An arginine at the start of a helix marks one end of this site on the DUF4279 domain-containing protein from Chitinophaga. Beside it, two strands offer their backbone edges, with hydrophobic side chains lying between them.

The target sequence: MQLQQLSRADLKKLLGKSNGEGVNVNRIMLSFMDFDYDPNLITQQLDLQPTGTGVAGQHLPGVEGAPEQVQDFTFWKYEWYVHANDFIGDLLDAFMRDVVLPRLDELQAISVNAETTLSITQYYHDGNNPNFHFTRQTLKVLQSINAAIDMDIYCLAE

The starting design, an 89-residue minibinder: MLVIRFSFFNYTFELEIDDDGDWELDMEHGPKYRYKIRGKDDDFELRNSDYELRISIDRDGDDWTLTFVFVPKRPSGIHFKVEVEDDDD

The two are predicted to dock like this:
């Protein structure tokens, strides 16, 4: 989904996953995609348990009566979900400090042969302004690991 | 110097930020409209009936922070990608 406002129906689908009335849901996710080895090698290299992985060619479970579905690409992701009305910039700063910076050399090595993305998602309620702060250091570090930044901002109706 | 590229709807942005936090924004709107904006003291703002977008560079001594503020005015979702390039030649 690129640069289009979501319909009310699409927003209702997204809202069906939110349990915090009047509270933002924030996600910071680091992901690698489209590499050709076992994602467990990334886990070992980073000493960091992923929140999700997939292997290209893997059969997808649970599709009764449908044609067999196969995972299209290999991926590894690590994400934080936080239910808070403030501080997405503070969450990003903490993610950079505790996840990215301690593993910078390893992340740079992995990013040579993988598509690297840092995803920032906010399901925004009213209240504080949705401020997304990127320090100069954060931008330089993300550039040094070839990370694109995906921004997803969903306004939740009152 | 960092070069920051992003787009949404029919706007395309290229933001150049030097080490001191001085910035220049190139903005294209559709096929006909191109704008060049230089900032030392002013935010860039885009306002309409659906949203407000503000882009600013906040300086702190020898450093700076890039801030995006996006204020939707009705139920909506926006996805965009931000690309960062370090233009050291």
């Amino acid at each position: 989904m690129q640069l289009q406002q979501l319909s009310r129906a699409d927003l209702k689908k997204l809202l069906g996953k939110s349990n915090g009335e009047g509270v933002n849901v924030n996600r910071i996710m680091l992901s690698f995609m489209d590499f050709d080895y076992d994602p467990n090698l990334i886990t070992q290299q980073l000493d960091l348990q992923p929140t999700g992985t997939g292997v290209a060619g893997q059969h997808l479970p649970g599709v009764e009566g449908a044609p067999e579905q196969v995972q299209d690409f290999t991926f590894w992701k690590y994400e934080w979900y936080v239910h808070a009305n403030d501080f997405i910039g503070d969450l990003l700063d903490a993610f950079m400090r505790d996840v990215v910076l301690p593993r910078l050399d390893e992340l740079q090595a992995i990013s040579v042969n993988a598509e690297t993305t840092l995803s920032i998602t906010q399901y925004y309620h009213d209240g504080n302004n949705p401020n997304f702060h990127f320090t100069r250091q954060t931008l330089k570090v993300l550039q040094s690991i070839n990370a694109a930044i995906d921004m997803d901002i969903y306004c939740l109706a009152e | 110097m960092l070069v920051i590229r992003f787009s949404f709807f029919n706007y395309t942005f290229e933001l150049e930020i030097d080490d001191d936090g001085d910035w220049e924004l190139d903005m294209e709107h559709g096929p006909k409209y191109r704008y060049k904006i230089r900032g030392k003291d002013d935010d860039f703002e885009l306002r309409n009936s659906d949203y407000e977008l503000r882009i600013s560079i906040d300086r702190d001594g020898d450093d700076w922070t890039l801030t995006f503020v996006f204020v939707p005015k009705r139920p909506s979702g926006i996805h965009f990608k931000v690309e960062v390039e370090d233009d050291d030649d």

All structures and outcomes here were computed rather than measured, and real binding may differ.

Binder strand 7 paired with the target around F132 and F134, and strand 8 ran along target I149 to C155. The arginine, target R136, met binder D19, D63 and W64.

The first design combined W64Y, T67Y, H79N and V82Y. In that order, the old residues touched target R136 and L139, H133, D150 and D152, and I149. With these changes, the binder was predicted to rank far below the start. No reliable pose emerged, so crowding by the tyrosines at 67 and 82 is only a guess.

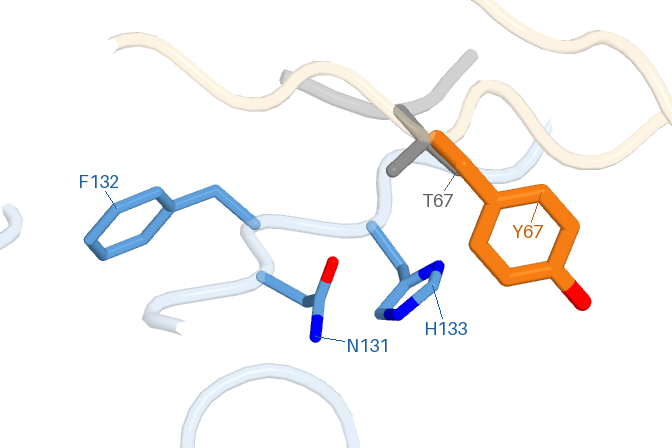
T67Y laid onto the earlier pose, with the old side chain gray, the new one orange and target N131, F132 and H133 blue. Throughout, dashed lines are the polar contacts of just the one model drawn; the text follows the consensus of the predictions, so the two can differ.

V71E and G77H, also made on the start, replaced a valine with no steady contact and a glycine that grazed target Q4, I153 and Y154. In this variant, predicted recognition of the target was better, and it became the working design. E71 hydrogen-bonded to target N129, while H77 lay against Y154, hydrogen-bonded to D152 and paired with the backbone of Q4. Binder H79 lost its own bond to D152. Either change may have helped by bringing a polar side chain to available partners.

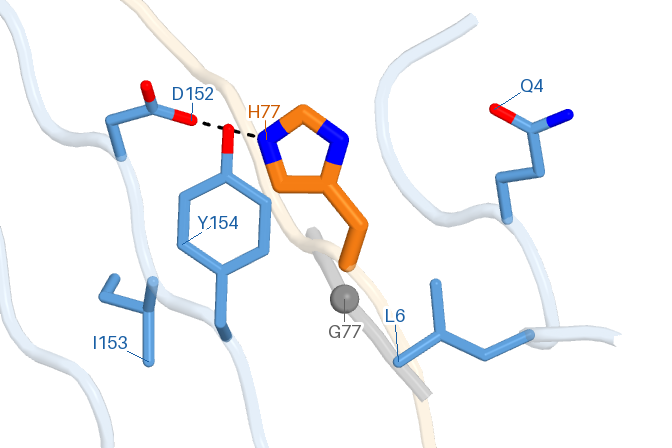
G77H among target Q4, D152, I153 and Y154.

W64D and T65N altered the tryptophan lying on target R136 and L139 and the threonine on H133. Swapping them in was expected to leave a much weaker binder. N65 still touched target H133, and D64 made a salt bridge to R136, but the tryptophan's packing was gone. An ion pair was probably poor compensation for that broad ring.

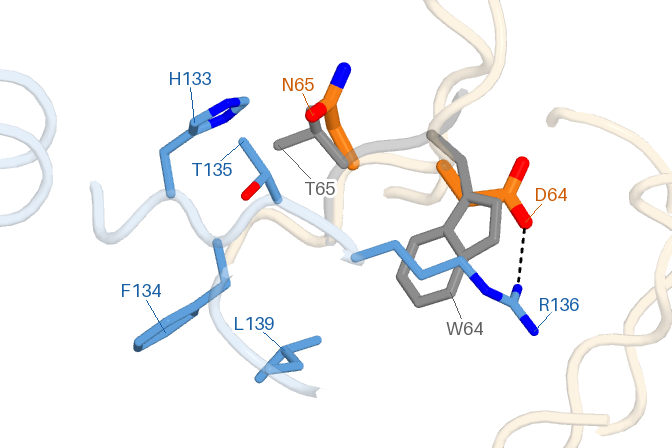
W64D and T65N near target H133, R136 and L139.

Next came F8Y, L66Q, F70L and K81M. Binder F8 had touched target Q2, L66 rested on L139, F70 covered F132 and I153, and K81 grazed I149. In the model, this variant seemed to bind far less strongly than the working design. M81 reached target D150, but Y8 had no steady partner, Q66 lost L139 and L70 lost F132. The backbone bonds at 66 and 70 survived, suggesting that strand pairing needs hydrophobic packing behind it.

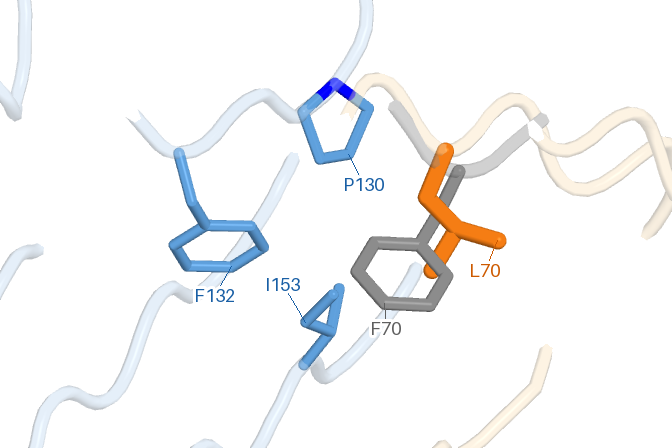
F70L beside target P130, F132 and I153.

S7Y, D19E, Y51F and S76A involved a serine grazing target Q2, the aspartate paired with R136, and two residues resting on L3. Grafting them onto the working design greatly loosened its predicted grip. E19 kept the salt bridge and Y7 made only glancing contacts, while F51 and A76 both left target L3. Their missing hydroxyls may have helped organize the region around the target's N-terminus.

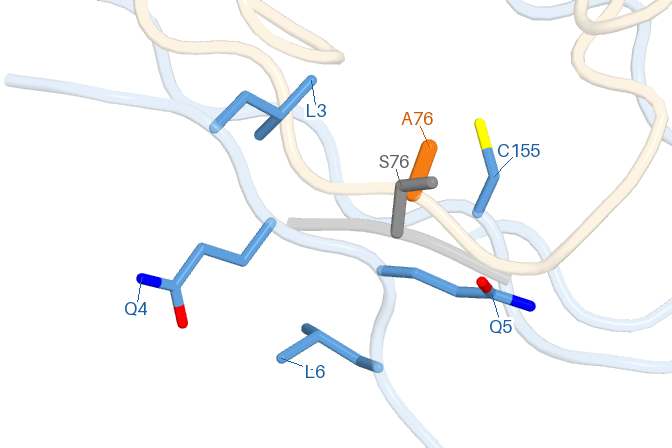
S76A with target L3 to L6 and C155.

In I4L, M27I, I78L and F80V, the first two positions had little or no target contact, I78 lay on target L3 and I153, and F80 lay on M151. With these changes, the binder was predicted to rank above the working design, and it took over that role. L78 packed against target Q2 and L3 while keeping its backbone bond to I153. V80 still touched target M151, which binder F68 now reached too. The smaller valine may have let its neighbors settle closer, though no change was tested alone.

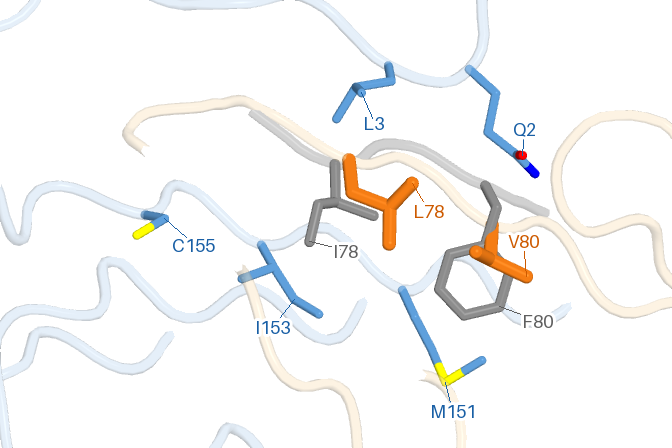
I78L and F80V with target Q2, L3, M151 and I153.

F9Q and F68I replaced two rings, the first on target L3 and the second on F134 and M151. Computed recognition of the target was much poorer. Q9 made no steady contact, and I68 packed on target F132 instead. Isoleucine was probably too short to span the same hydrophobic patch, although the loss at position 9 could also have mattered.

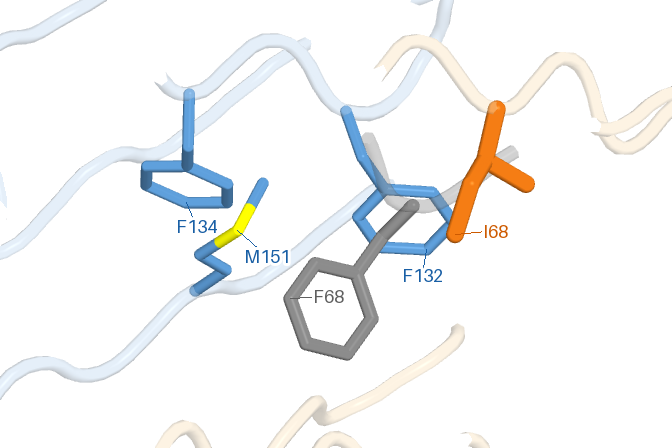
F68I among target F132, F134 and M151.

L66R, F70Q, K81E and E85D were tried together. L66 had rested on target L139, F70 on F132, M151 and I153, and K81 on A148, while E85 skimmed Q143. These swaps were expected to leave a far weaker binder. The complex could not be placed with confidence, plausibly because arginine and glutamine are costly to bury among hydrophobic side chains.

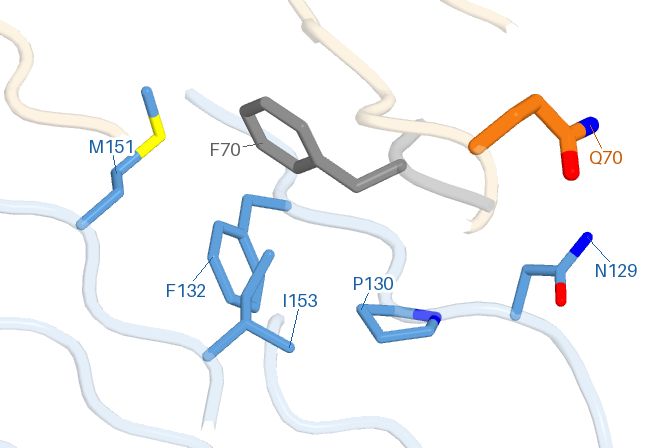
F70Q laid onto the earlier pose, near target F132, M151 and I153.

D19T and F68Y changed the salt-bridge partner of target R136 and the ring on F134 and M151. As modelled, the variant appeared to bind much less strongly than the working design. T19 scarcely reached the arginine, whereas Y68 kept the old ring's contacts. The lost salt bridge is the visible suspect, but burying a hydroxyl may also have cost something.

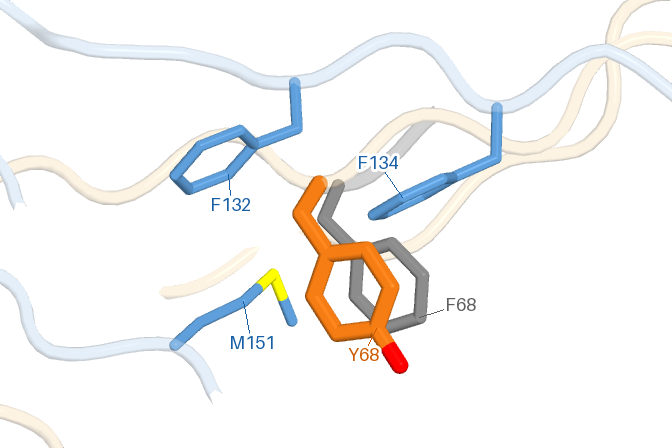
F68Y with target F132, F134 and M151, the old binder laid onto the new pose.

T65S and S76G trimmed a threonine on target H133 and a serine paired with the backbone of C155. Adding them sharply loosened the computed grip. S65 now only brushed target H133, and G76 kept its backbone bond, but binder S7 and F9 lost their bonds to target Q2. Glycine may have made the start of strand 8 too flexible.

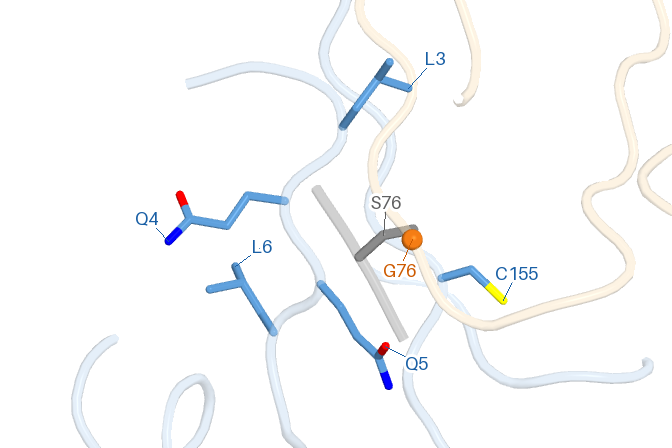
S76G beside target L3 to L6 and C155.

Another design joined S76G to Y33F, T65E and V69N. Y33 had no steady contact, T65 lay on target H133 and V69 on N131. With this set, the binder was predicted to rank far below the working design. E65 hydrogen-bonded to target H133 and touched T135, and N69 moved to L6. The same bonds to target Q2 disappeared, which casts suspicion on the shared glycine.

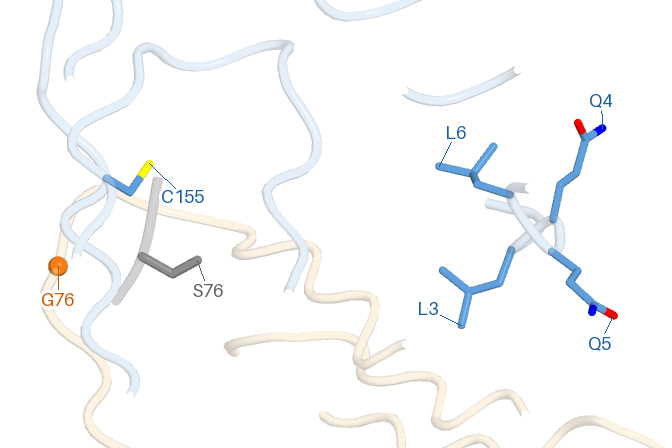
S76G with target Q4, Q5, L6 and C155.

F68E and E71V replaced the ring on target F134 and M151 and the glutamate on N129. Predicted recognition was far poorer in this variant. V71 still touched target N129, but E68 traded its packing partners for F132 and the binder shifted. A carboxylate presumably suited that hydrophobic patch badly.

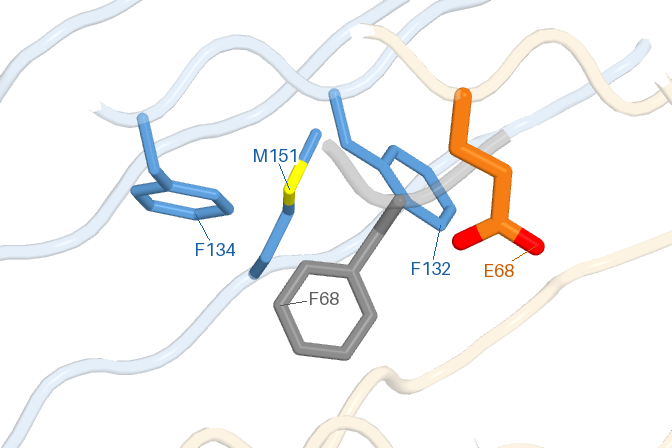
F68E among target F132, F134 and M151.

T65E and K81R changed residues resting on target H133 and A148. Swapping them in was expected to leave about as good a binder, and the working design was retained. E65 again hydrogen-bonded to target H133, and R81 formed salt bridges with E115 and D150, while binder H77 lost its hydrogen bond to Y154. The new polar contacts may have done little more than repay the cost of shedding water.

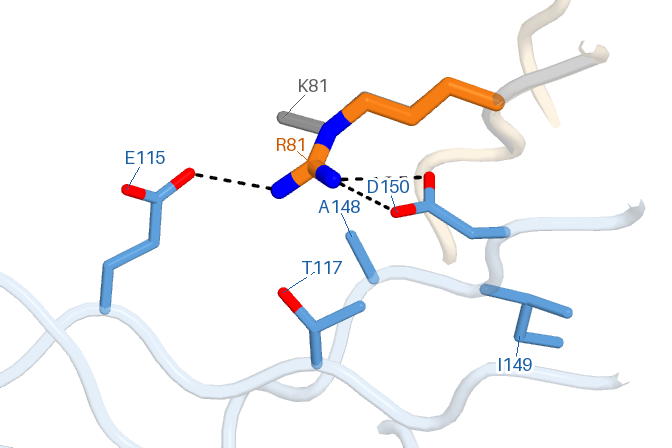
K81R near target E115, A148 and D150.

K81R was then combined with S7L, V69N and R74F, whose original residues contacted target Q2, N131 and Q5. The prediction suggested that this variant bound less strongly than the working design. R81 made the same salt bridges and F74 found target Y124 and C155, but L7 lost Q2 and N69 only grazed N131. Binder F9 also let go of target Q2 and L3, so losses at the N-terminus or at position 69 probably outweighed the gains.

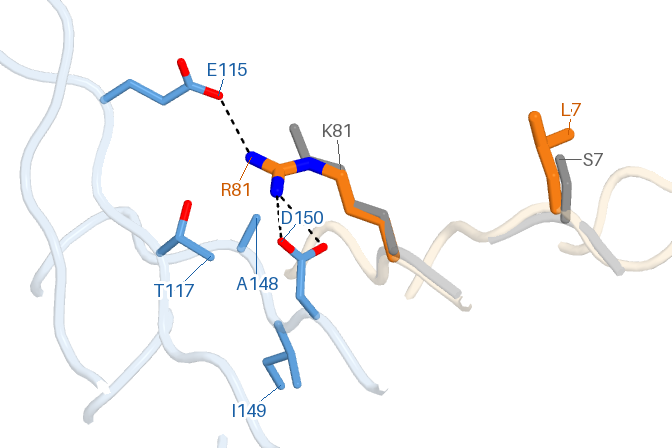
K81R and S7L, with target E115, A148 and D150 drawn.

L4I, D19Q, D63E and S76L involved a leucine grazing target L139, two aspartates on R136 and the serine paired with C155. Grafting them on loosened the predicted grip. I4 behaved much as before and L76 gained target L3, but Q19 touched R136 without a salt bridge and E63 hardly reached it. A poorer hold on the arginine is a reasonable explanation.

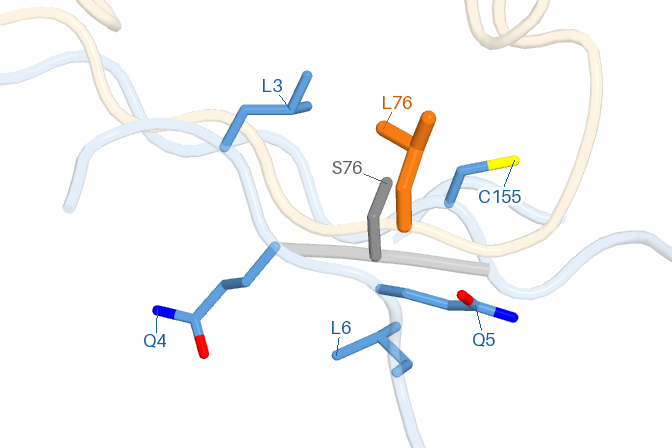
S76L beside target L3 to L6 and C155.

S7N, L66K, H77G and K81V replaced the serine bonded to target Q2, the leucine on L139, the histidine engaging Q4, D152 and Y154, and the lysine on A148. With them, the binder was predicted to rank far below the working design. There was no dependable pose to inspect, but a charge facing target L139 and the missing histidine ring are both plausible causes.

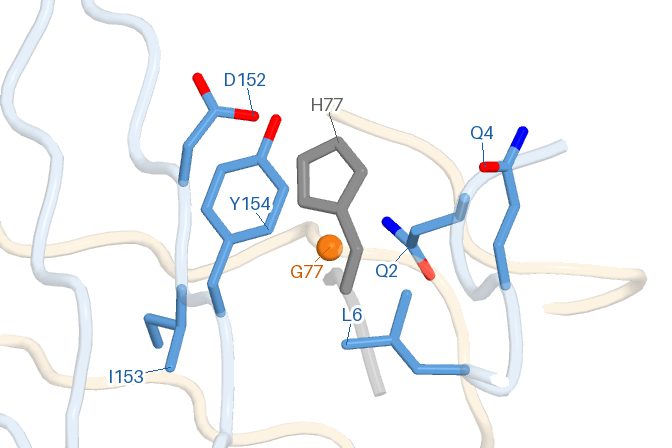
H77G laid onto the earlier pose, near target Q4, D152 and Y154.

The best design overall carried I4L, M27I, V71E, G77H, I78L and F80V. It was predicted to rank far above the start, with a confidently modelled interface.

Its sequence: MLVLRFSFFNYTFELEIDDDGDWELDIEHGPKYRYKIRGKDDDFELRNSDYELRISIDRDGDDWTLTFVFEPKRPSHLHVKVEVEDDDD

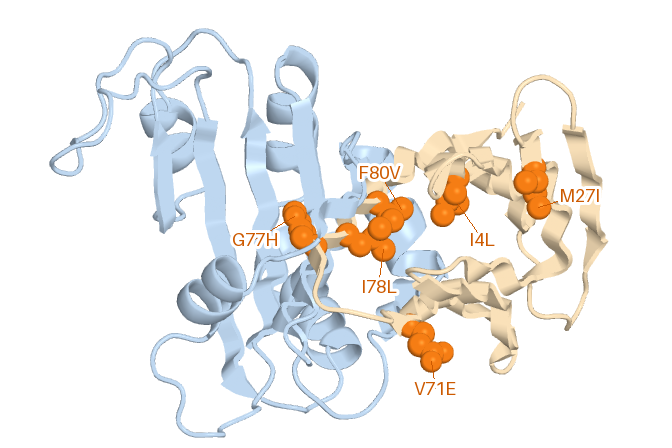
The whole final complex, with the target pale blue, the binder pale orange and side chains that differ from the start as orange spheres.

For this target, the predictions favor a binder that pairs with both strand edges, through positions 64 to 70 and 76 to 82, and fills the space between with hydrophobic side chains. That means W64 and L66 on target L139, and phenylalanines at 68 and 70 over F132, F134, M151 and I153, while leucine at 78 and valine at 80 suffice. Around that core, they favor an acid at 19 for target R136, histidine at 77 for D152 and Y154, and perhaps glutamate at 71 near N129. Binder S7, F9, Y51 and S76 appear worth keeping for the fit against the target's N-terminus.

The predictions argue against polar or charged residues at 66, 68 and 70, against giving up the tryptophan at 64 or the charge at 19, and against glycine at 76. Extra polar contacts from 65 and 81 brought no net predicted gain. Because the changes always came in groups, each single-position preference remains an inference.